# Binder design review: a bacterial alcohol dehydrogenase-like target

The target is a bacterial alcohol dehydrogenase-like N-terminal domain-containing protein.

Target sequence: MTYAYGATAATNPLEKLTIQRRDVGHHDVKIDIAYCGVCHSDIHQVRSEWDGTQYPCVPGHEIVGRVTEVGKHVSKFHVGDLVGVGCIVDSCRHCTDCEEGLENYCDNMVGTYNFPTPDAPGYTLGGYSQHIVVDEKALLQIEI

Starting minibinder sequence: HYSPKEVVEKAKQLVEEINKDNPDAKEAEKLIEQIREGDPDEEALDEIRLLMMQLIENGKLDYLSFLNFFLVIERKADYGYHYVFYFKLFN

Backbone model:
Amino acid sequence: MTYAYGATAATNPLEKLTIQRRDVGHHDVKIDIAYCGVCHSDIHQVRSEWDGTQYPCVPGHEIVGRVTEVGKHVSKFHVGDLVGVGCIVDSCRHCTDCEEGLENYCDNMVGTYNFPTPDAPGYTLGGYSQHIVVDEKALLQIEI
Amino acid sequence: HYSPKEVVEKAKQLVEEINKDNPDAKEAEKLIEQIREGDPDEEALDEIRLLMMQLIENGKLDYLSFLNFFLVIERKADYGYHYVFYFKLFN
């Protein structure tokens, strides 16, 4: 359980929500969110201006934070690392685009918020929150 | 209806009201609605952003309230131009 800011309908203001994040899997990293960017795309999604937004909607795809937990098979990141998460949190990892580092063109890319996912509630919840769990491939190392 | 200059003046009045020892909630709400009805340009938006950051820094405005002001104010920003403002949204 963690707190977040989100909208429950296209016409409602943002409100404080309690959300569930998935447990840290073998390739996952848990991040304490220090800062989240607030972007115009957050406005458009919350207001359902592009297509059917799923509610509650928790925006935020410009995340900066510190690693607090790493999965069993994660060797690239360590607890205490300063990391970032952008607009993508998952991809297939095996297509030509993914192998070339172009995951945003992957047919199976998963956006940081309001994209379908098997984890509850069935779509991704973004960085307007205290914590997030993402696959290690979604992370960017930030030089201190 | 309100010009960029008038919207900035409304925002200054809002900051002044919120900083009072005993703020009038109805007056603050009226000023917020007037700001929402305004037509700010980018220069006015920049000034309003700075005024709202003062309220956060002084502990007079919580982050949830600021985010909701951001949603109102930034929908008037220049179309196709992206701003990224980084905030510590939780303690």

All structures and outcomes here are computed predictions, and none has been checked by experiment.

## The C-terminal loop

The first variant makes the replacement F90→N in the binder's C-terminal loop, where F90 rests against target residues Y3, A4, Y5, S129 and Q130. Predicted recognition of the target is poorer than with the starting design, which is kept. The variant cannot be placed reliably on the target, probably because a small polar amide cannot supply the ring's broad nonpolar surface.

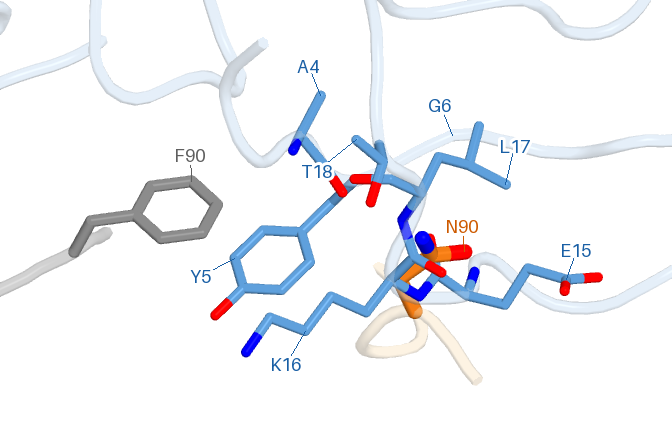
F90→N laid onto the starting pose near target A4, Y5 and K16, with the old side chain gray, the new one orange and target residues blue. Here and below, any dashes link polar atoms that lie close in one sampled model; some don't hold up in repeat predictions, and the text doesn't count them.

## Helix 4 and the paired strand

V72→D replaces a valine in the binder's helix 4 that has no consistent contact with the target. Incorporating it is predicted to boost affinity, and this variant becomes the best design so far. D72 forms a salt bridge with target R47, which likely outweighs accompanying changes: binder R75 now lies near the like-charged R47, and binder E74 loses a hydrogen bond to target H40.

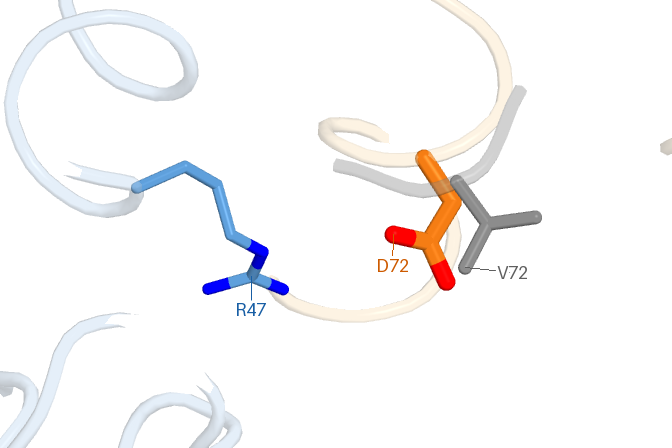
V72→D beside target R47.

F87→L alters the binder's strand, where F87 makes a backbone hydrogen bond with target C36 and leans on target V38. The modelled complex binds about as tightly as the best design so far, so F87 stays. L87 keeps the backbone bond but loses the V38 contact, suggesting that the ring's packing contributes little here.

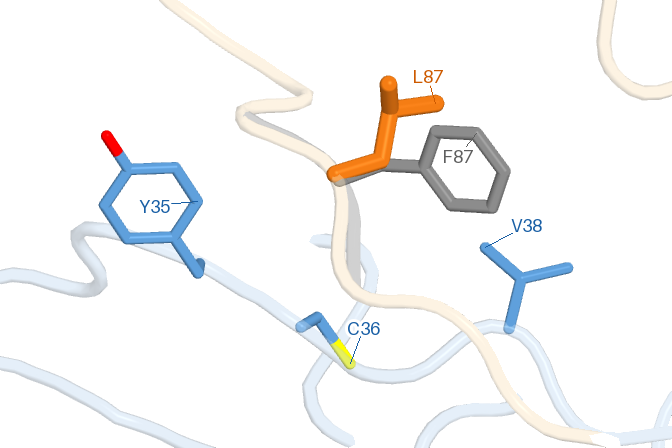
F87→L with target Y35, C36 and V38.

F70→G removes a helix 4 side chain that touches target V38. The model expects binding to fall sharply, and the replacement is dropped. No dependable bound arrangement emerges. Glycine probably leaves a cavity and loosens the helix, so F70 may support the binder's own structure as well as the interface.

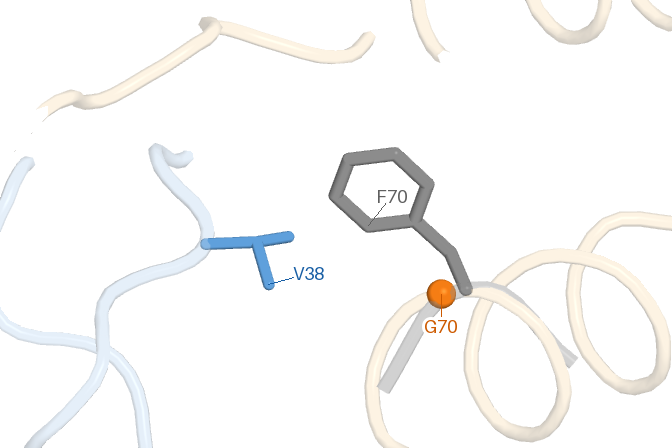
F70→G near target V38.

One variant combines E74→L and R75→Y in helix 4. E74 lies against target H40 and hydrogen-bonds to it through its backbone, while R75 touches target I43, forms a salt bridge with E49 and sits near R47. Following these replacements, the target is predicted to be bound better than by the best design so far, and both are carried forward.

L74 still contacts H40, and Y75 spreads across target I43, H44, R47 and E49, hydrogen-bonding to E49. Tyrosine plausibly relieves charge repulsion while covering more surface, but the two replacements' contributions cannot be separated.

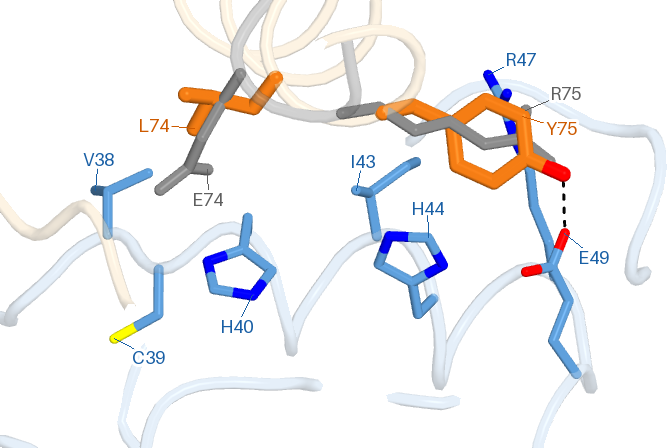
E74→L and R75→Y with target H40, I43, H44, R47 and E49.

## Around target Y5 and L14

F90→L puts an aliphatic side chain in place of the binder ring that meets target Y3, A4, Y5, S129 and Q130. In the prediction it appears detrimental to binding, and it is not kept. L90 reaches the same residues, so the contacts alone do not explain the loss. A flat ring may simply fit this surface more closely.

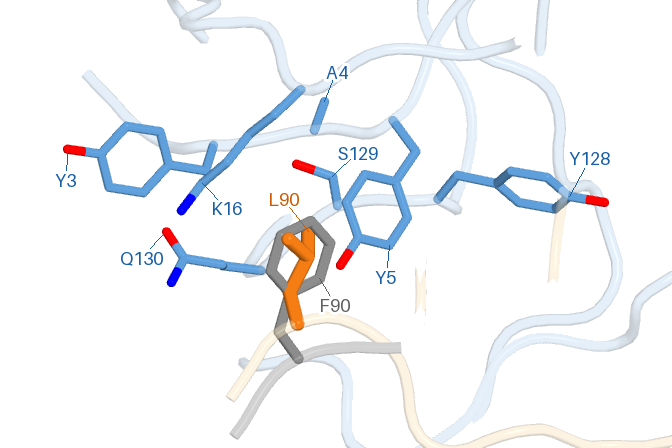
F90→L among target Y3, A4, Y5, S129 and Q130.

L67→F enlarges a helix 4 residue nestled among target Y5, L14, V38 and Y128. This variant's computed recognition of the target is poorer than that of the best design so far, and L67 stays. F67 keeps those partners, but nearby packing shifts: binder L71 and F85 lose contact with target V38, while binder L74 gains target C39 and I43. The bulkier ring may disturb how the helix and strand sit together.

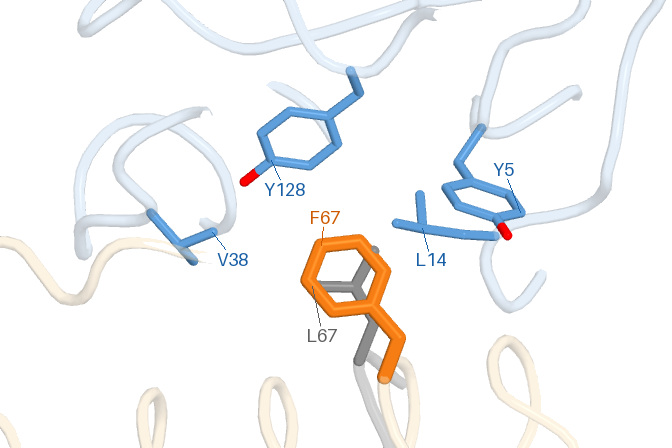
L67→F among target Y5, L14, V38 and Y128.

## The strand and its neighbours

N68→Y and Y86→F come together. Binder N68 touches target P13 and L14 and hydrogen-bonds to the L14 backbone. Binder Y86 lies across target Y35, C36, G37, E62 and V64, with a hydrogen bond to E62. Incorporating the pair is predicted to reduce affinity greatly, and neither is retained.

The variant's position on the target is too uncertain to assign contacts. Losing the asparagine amide and the tyrosine hydroxyl could break both hydrogen bonds, and Y68 may crowd the target's loop, but either replacement could dominate.

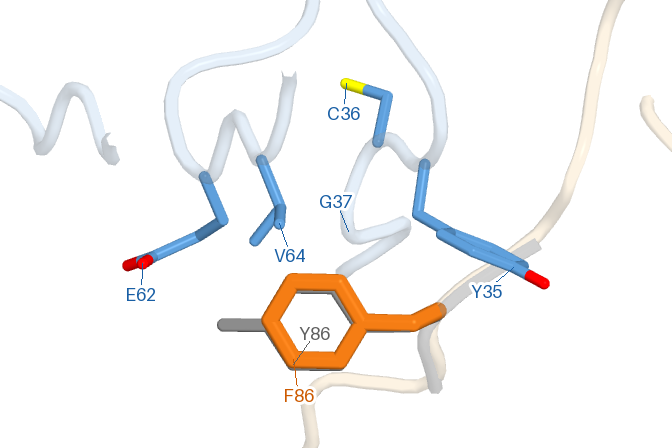
Y86→F with target Y35, C36, G37, E62 and V64.

V84→N and F85→V change adjacent residues of the binder's strand. V84 touches target C39, while F85 meets target V38 through both packing and a backbone hydrogen bond. The complex is expected to bind about as tightly as the best design so far, which stands. N84 contacts target C39 and E62, and V85 keeps only the backbone bond. Binder F87 picks up contact with V38, which may compensate.

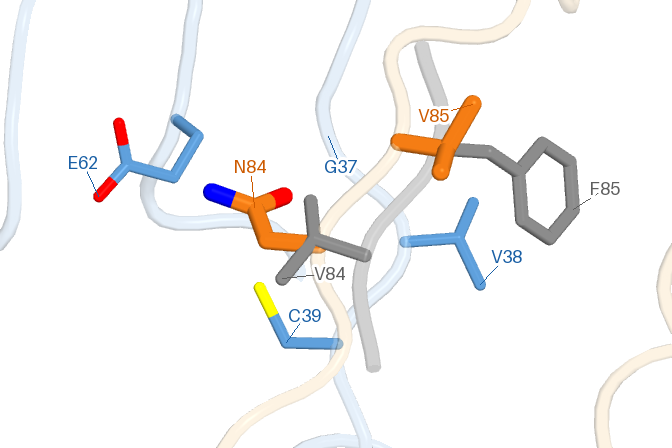
V84→N and F85→V along target G37, V38, C39 and E62.

F90→I places a β-branched side chain where the binder's phenylalanine contacts target Y3, A4, Y5, S129 and Q130. For this replacement the model expects binding to fall, so F90 remains. I90 only grazes Y5, and binder L89 loses its backbone hydrogen bond to that residue, although binder F87 gains packing. Together with the asparagine and leucine variants, this suggests that the site prefers a large aromatic ring and that hydrophobicity alone is insufficient.

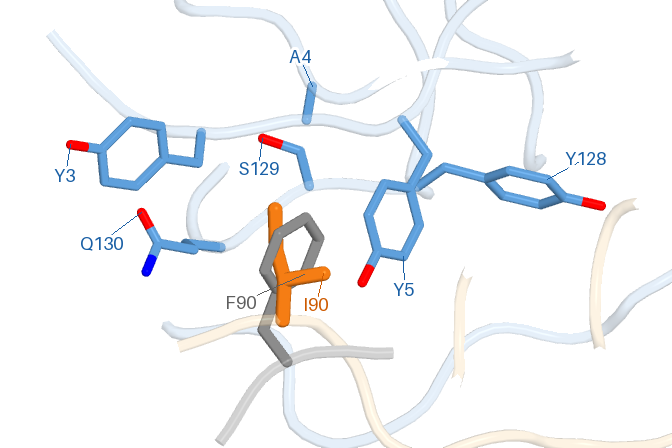
F90→I near target Y3, A4, Y5, S129 and Q130.

F87→M changes a binder strand residue whose only contact in the best design so far is its backbone hydrogen bond with target C36. With this replacement the target is predicted to be bound better, and M87 is carried forward. It keeps the bond and reaches target V38, while binder Y63 gains contact with target Y5. Since losing the V38 contact makes little difference in F87→L, touching V38 is probably not the whole explanation. Flexible methionine may let the surrounding interface settle more comfortably.

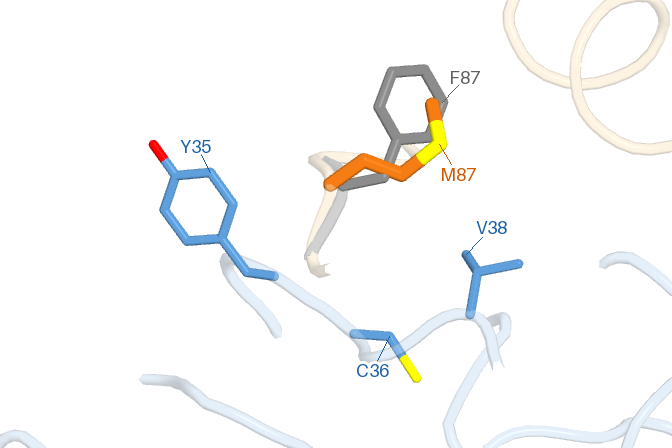
F87→M with target Y35, C36 and V38.

V84→L lengthens the binder side chain that touches target C39. It appears inconsequential for modelled binding, and V84 stays. L84 adds contacts with target G37 and E62, and binder H82 now reaches C39. Extra contact here seems to be worth little, consistent with the variant containing N84.

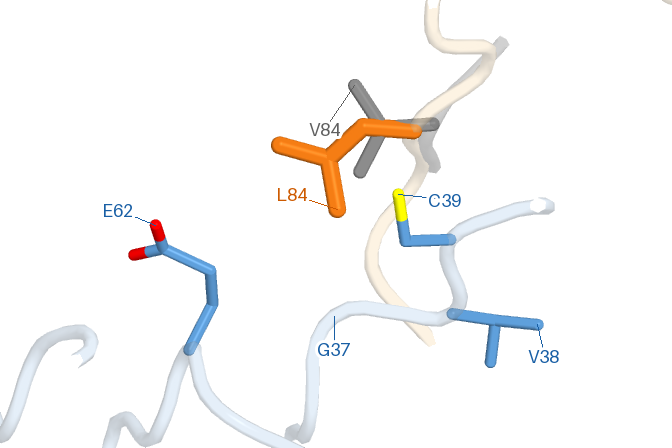
V84→L beside target G37, C39 and E62.

## Around the target helix at H40

Y75→R is paired with F85→I. Binder Y75 covers target I43, H44, R47 and E49 and hydrogen-bonds to E49, while binder F85 rests on target V38 and pairs with its backbone. Predicted recognition is far poorer than in the best design so far, and both replacements are discarded.

R75 touches I43 and forms a salt bridge with E49, but again brings positive charge near R47. I85 keeps only the backbone bond. Because the similar V85 is tolerated alongside N84, arginine is the likelier cause, though no variant isolates it.

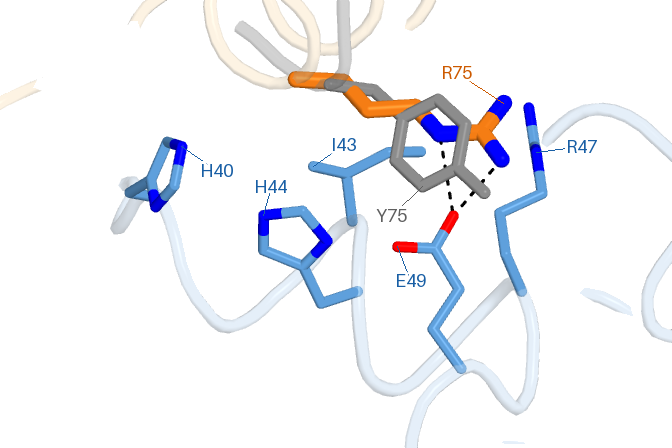
Y75→R with target I43, H44, R47 and E49.

H82→Y changes a binder loop residue that only brushes target H40. Incorporating it is expected to leave affinity essentially unaltered, and H82 is kept. Y82 makes no lasting contact with the target, so this position probably lies outside the working interface.

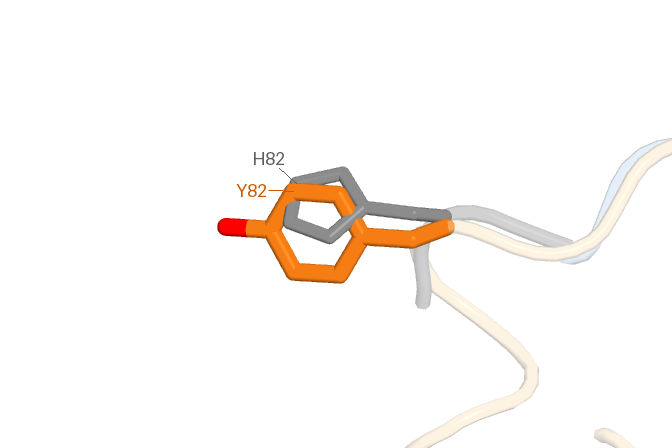
H82→Y, with no target residue close enough to be drawn.

L71→A and L74→Y redistribute bulk along the binder's helix 4, where L71 contacts target V38 and I43 and L74 contacts target H40. The computed complex binds less tightly than the best design so far, so both leucines remain. Y74 touches target V38, C39 and H40 and hydrogen-bonds with H40, but A71 reaches only I43, and binder Y75 loses its packing against target E49. Lost leucine packing may outweigh the new bonds, or the tyrosine may itself fit poorly.

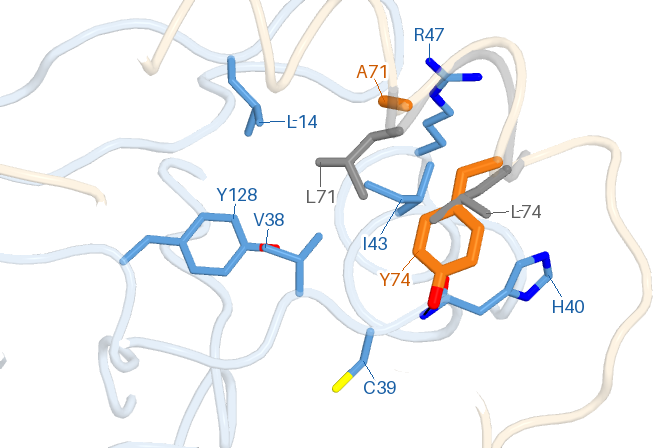
L71→A and L74→Y near target V38, C39, H40 and I43.

Y81→H swaps rings at a binder loop position that leans on target H40 and hydrogen-bonds to it through the backbone. The model expects binding to hold, and the best design so far is unchanged. H81 preserves both interactions, which suggests that either ring can serve.

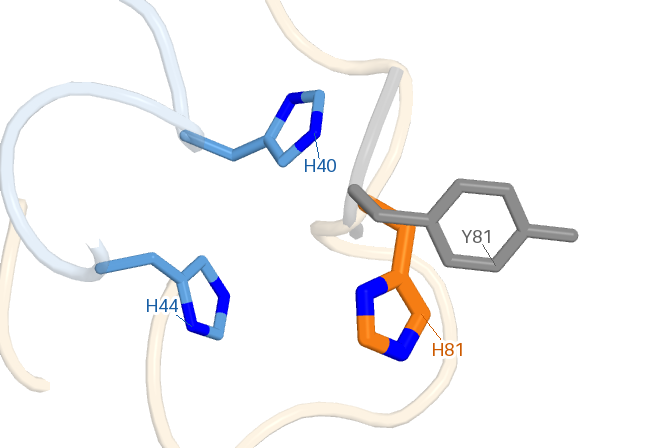
Y81→H beside target H40 and H44.

## The interface as a whole

The best design overall carries V72→D, E74→L, R75→Y and F87→M. It is predicted to bind far better than the starting design, and its interface is modelled with confidence.

Final sequence: HYSPKEVVEKAKQLVEEINKDNPDAKEAEKLIEQIREGDPDEEALDEIRLLMMQLIENGKLDYLSFLNFFLDILYKADYGYHYVFYMKLFN

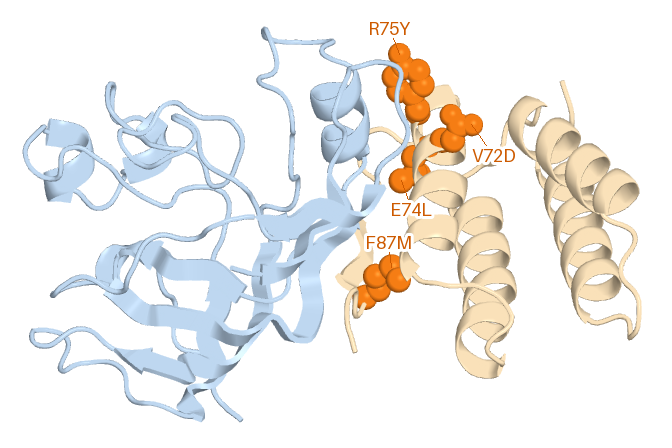
The whole final complex, with the target pale blue, the binder pale orange and side chains that differ from the start as orange spheres.

The predictions favor a binder that lays a helix across target Y5, L14, V38 and I43 and pairs a strand with the backbone of target C36 and V38. On the binder's helix, L64, L67 and L71 supply nonpolar packing, and F70 appears important despite having no steady target contact in the final complex. Facing target R47 and E49, the preferred binder residues are an aspartate at 72 and a tyrosine at 75, the latter supported only in combination with L74.

Along the binder's strand and tail, the predictions favor flexible methionine at 87 and aromatic phenylalanine at 90. Binder N68 and Y86 hydrogen-bond to target L14 and E62 respectively and are worth retaining, although they are tested only together. Binder positions 81, 82 and 84 tolerate the alternatives tried without predicted gain.

The binder replacements to avoid, on these predictions, are glycine at 70, phenylalanine at 67 and smaller nonaromatic residues at 90. Evidence from paired replacements also cautions against shrinking binder L71 while enlarging L74, and against returning positive charge to position 75, beside target R47.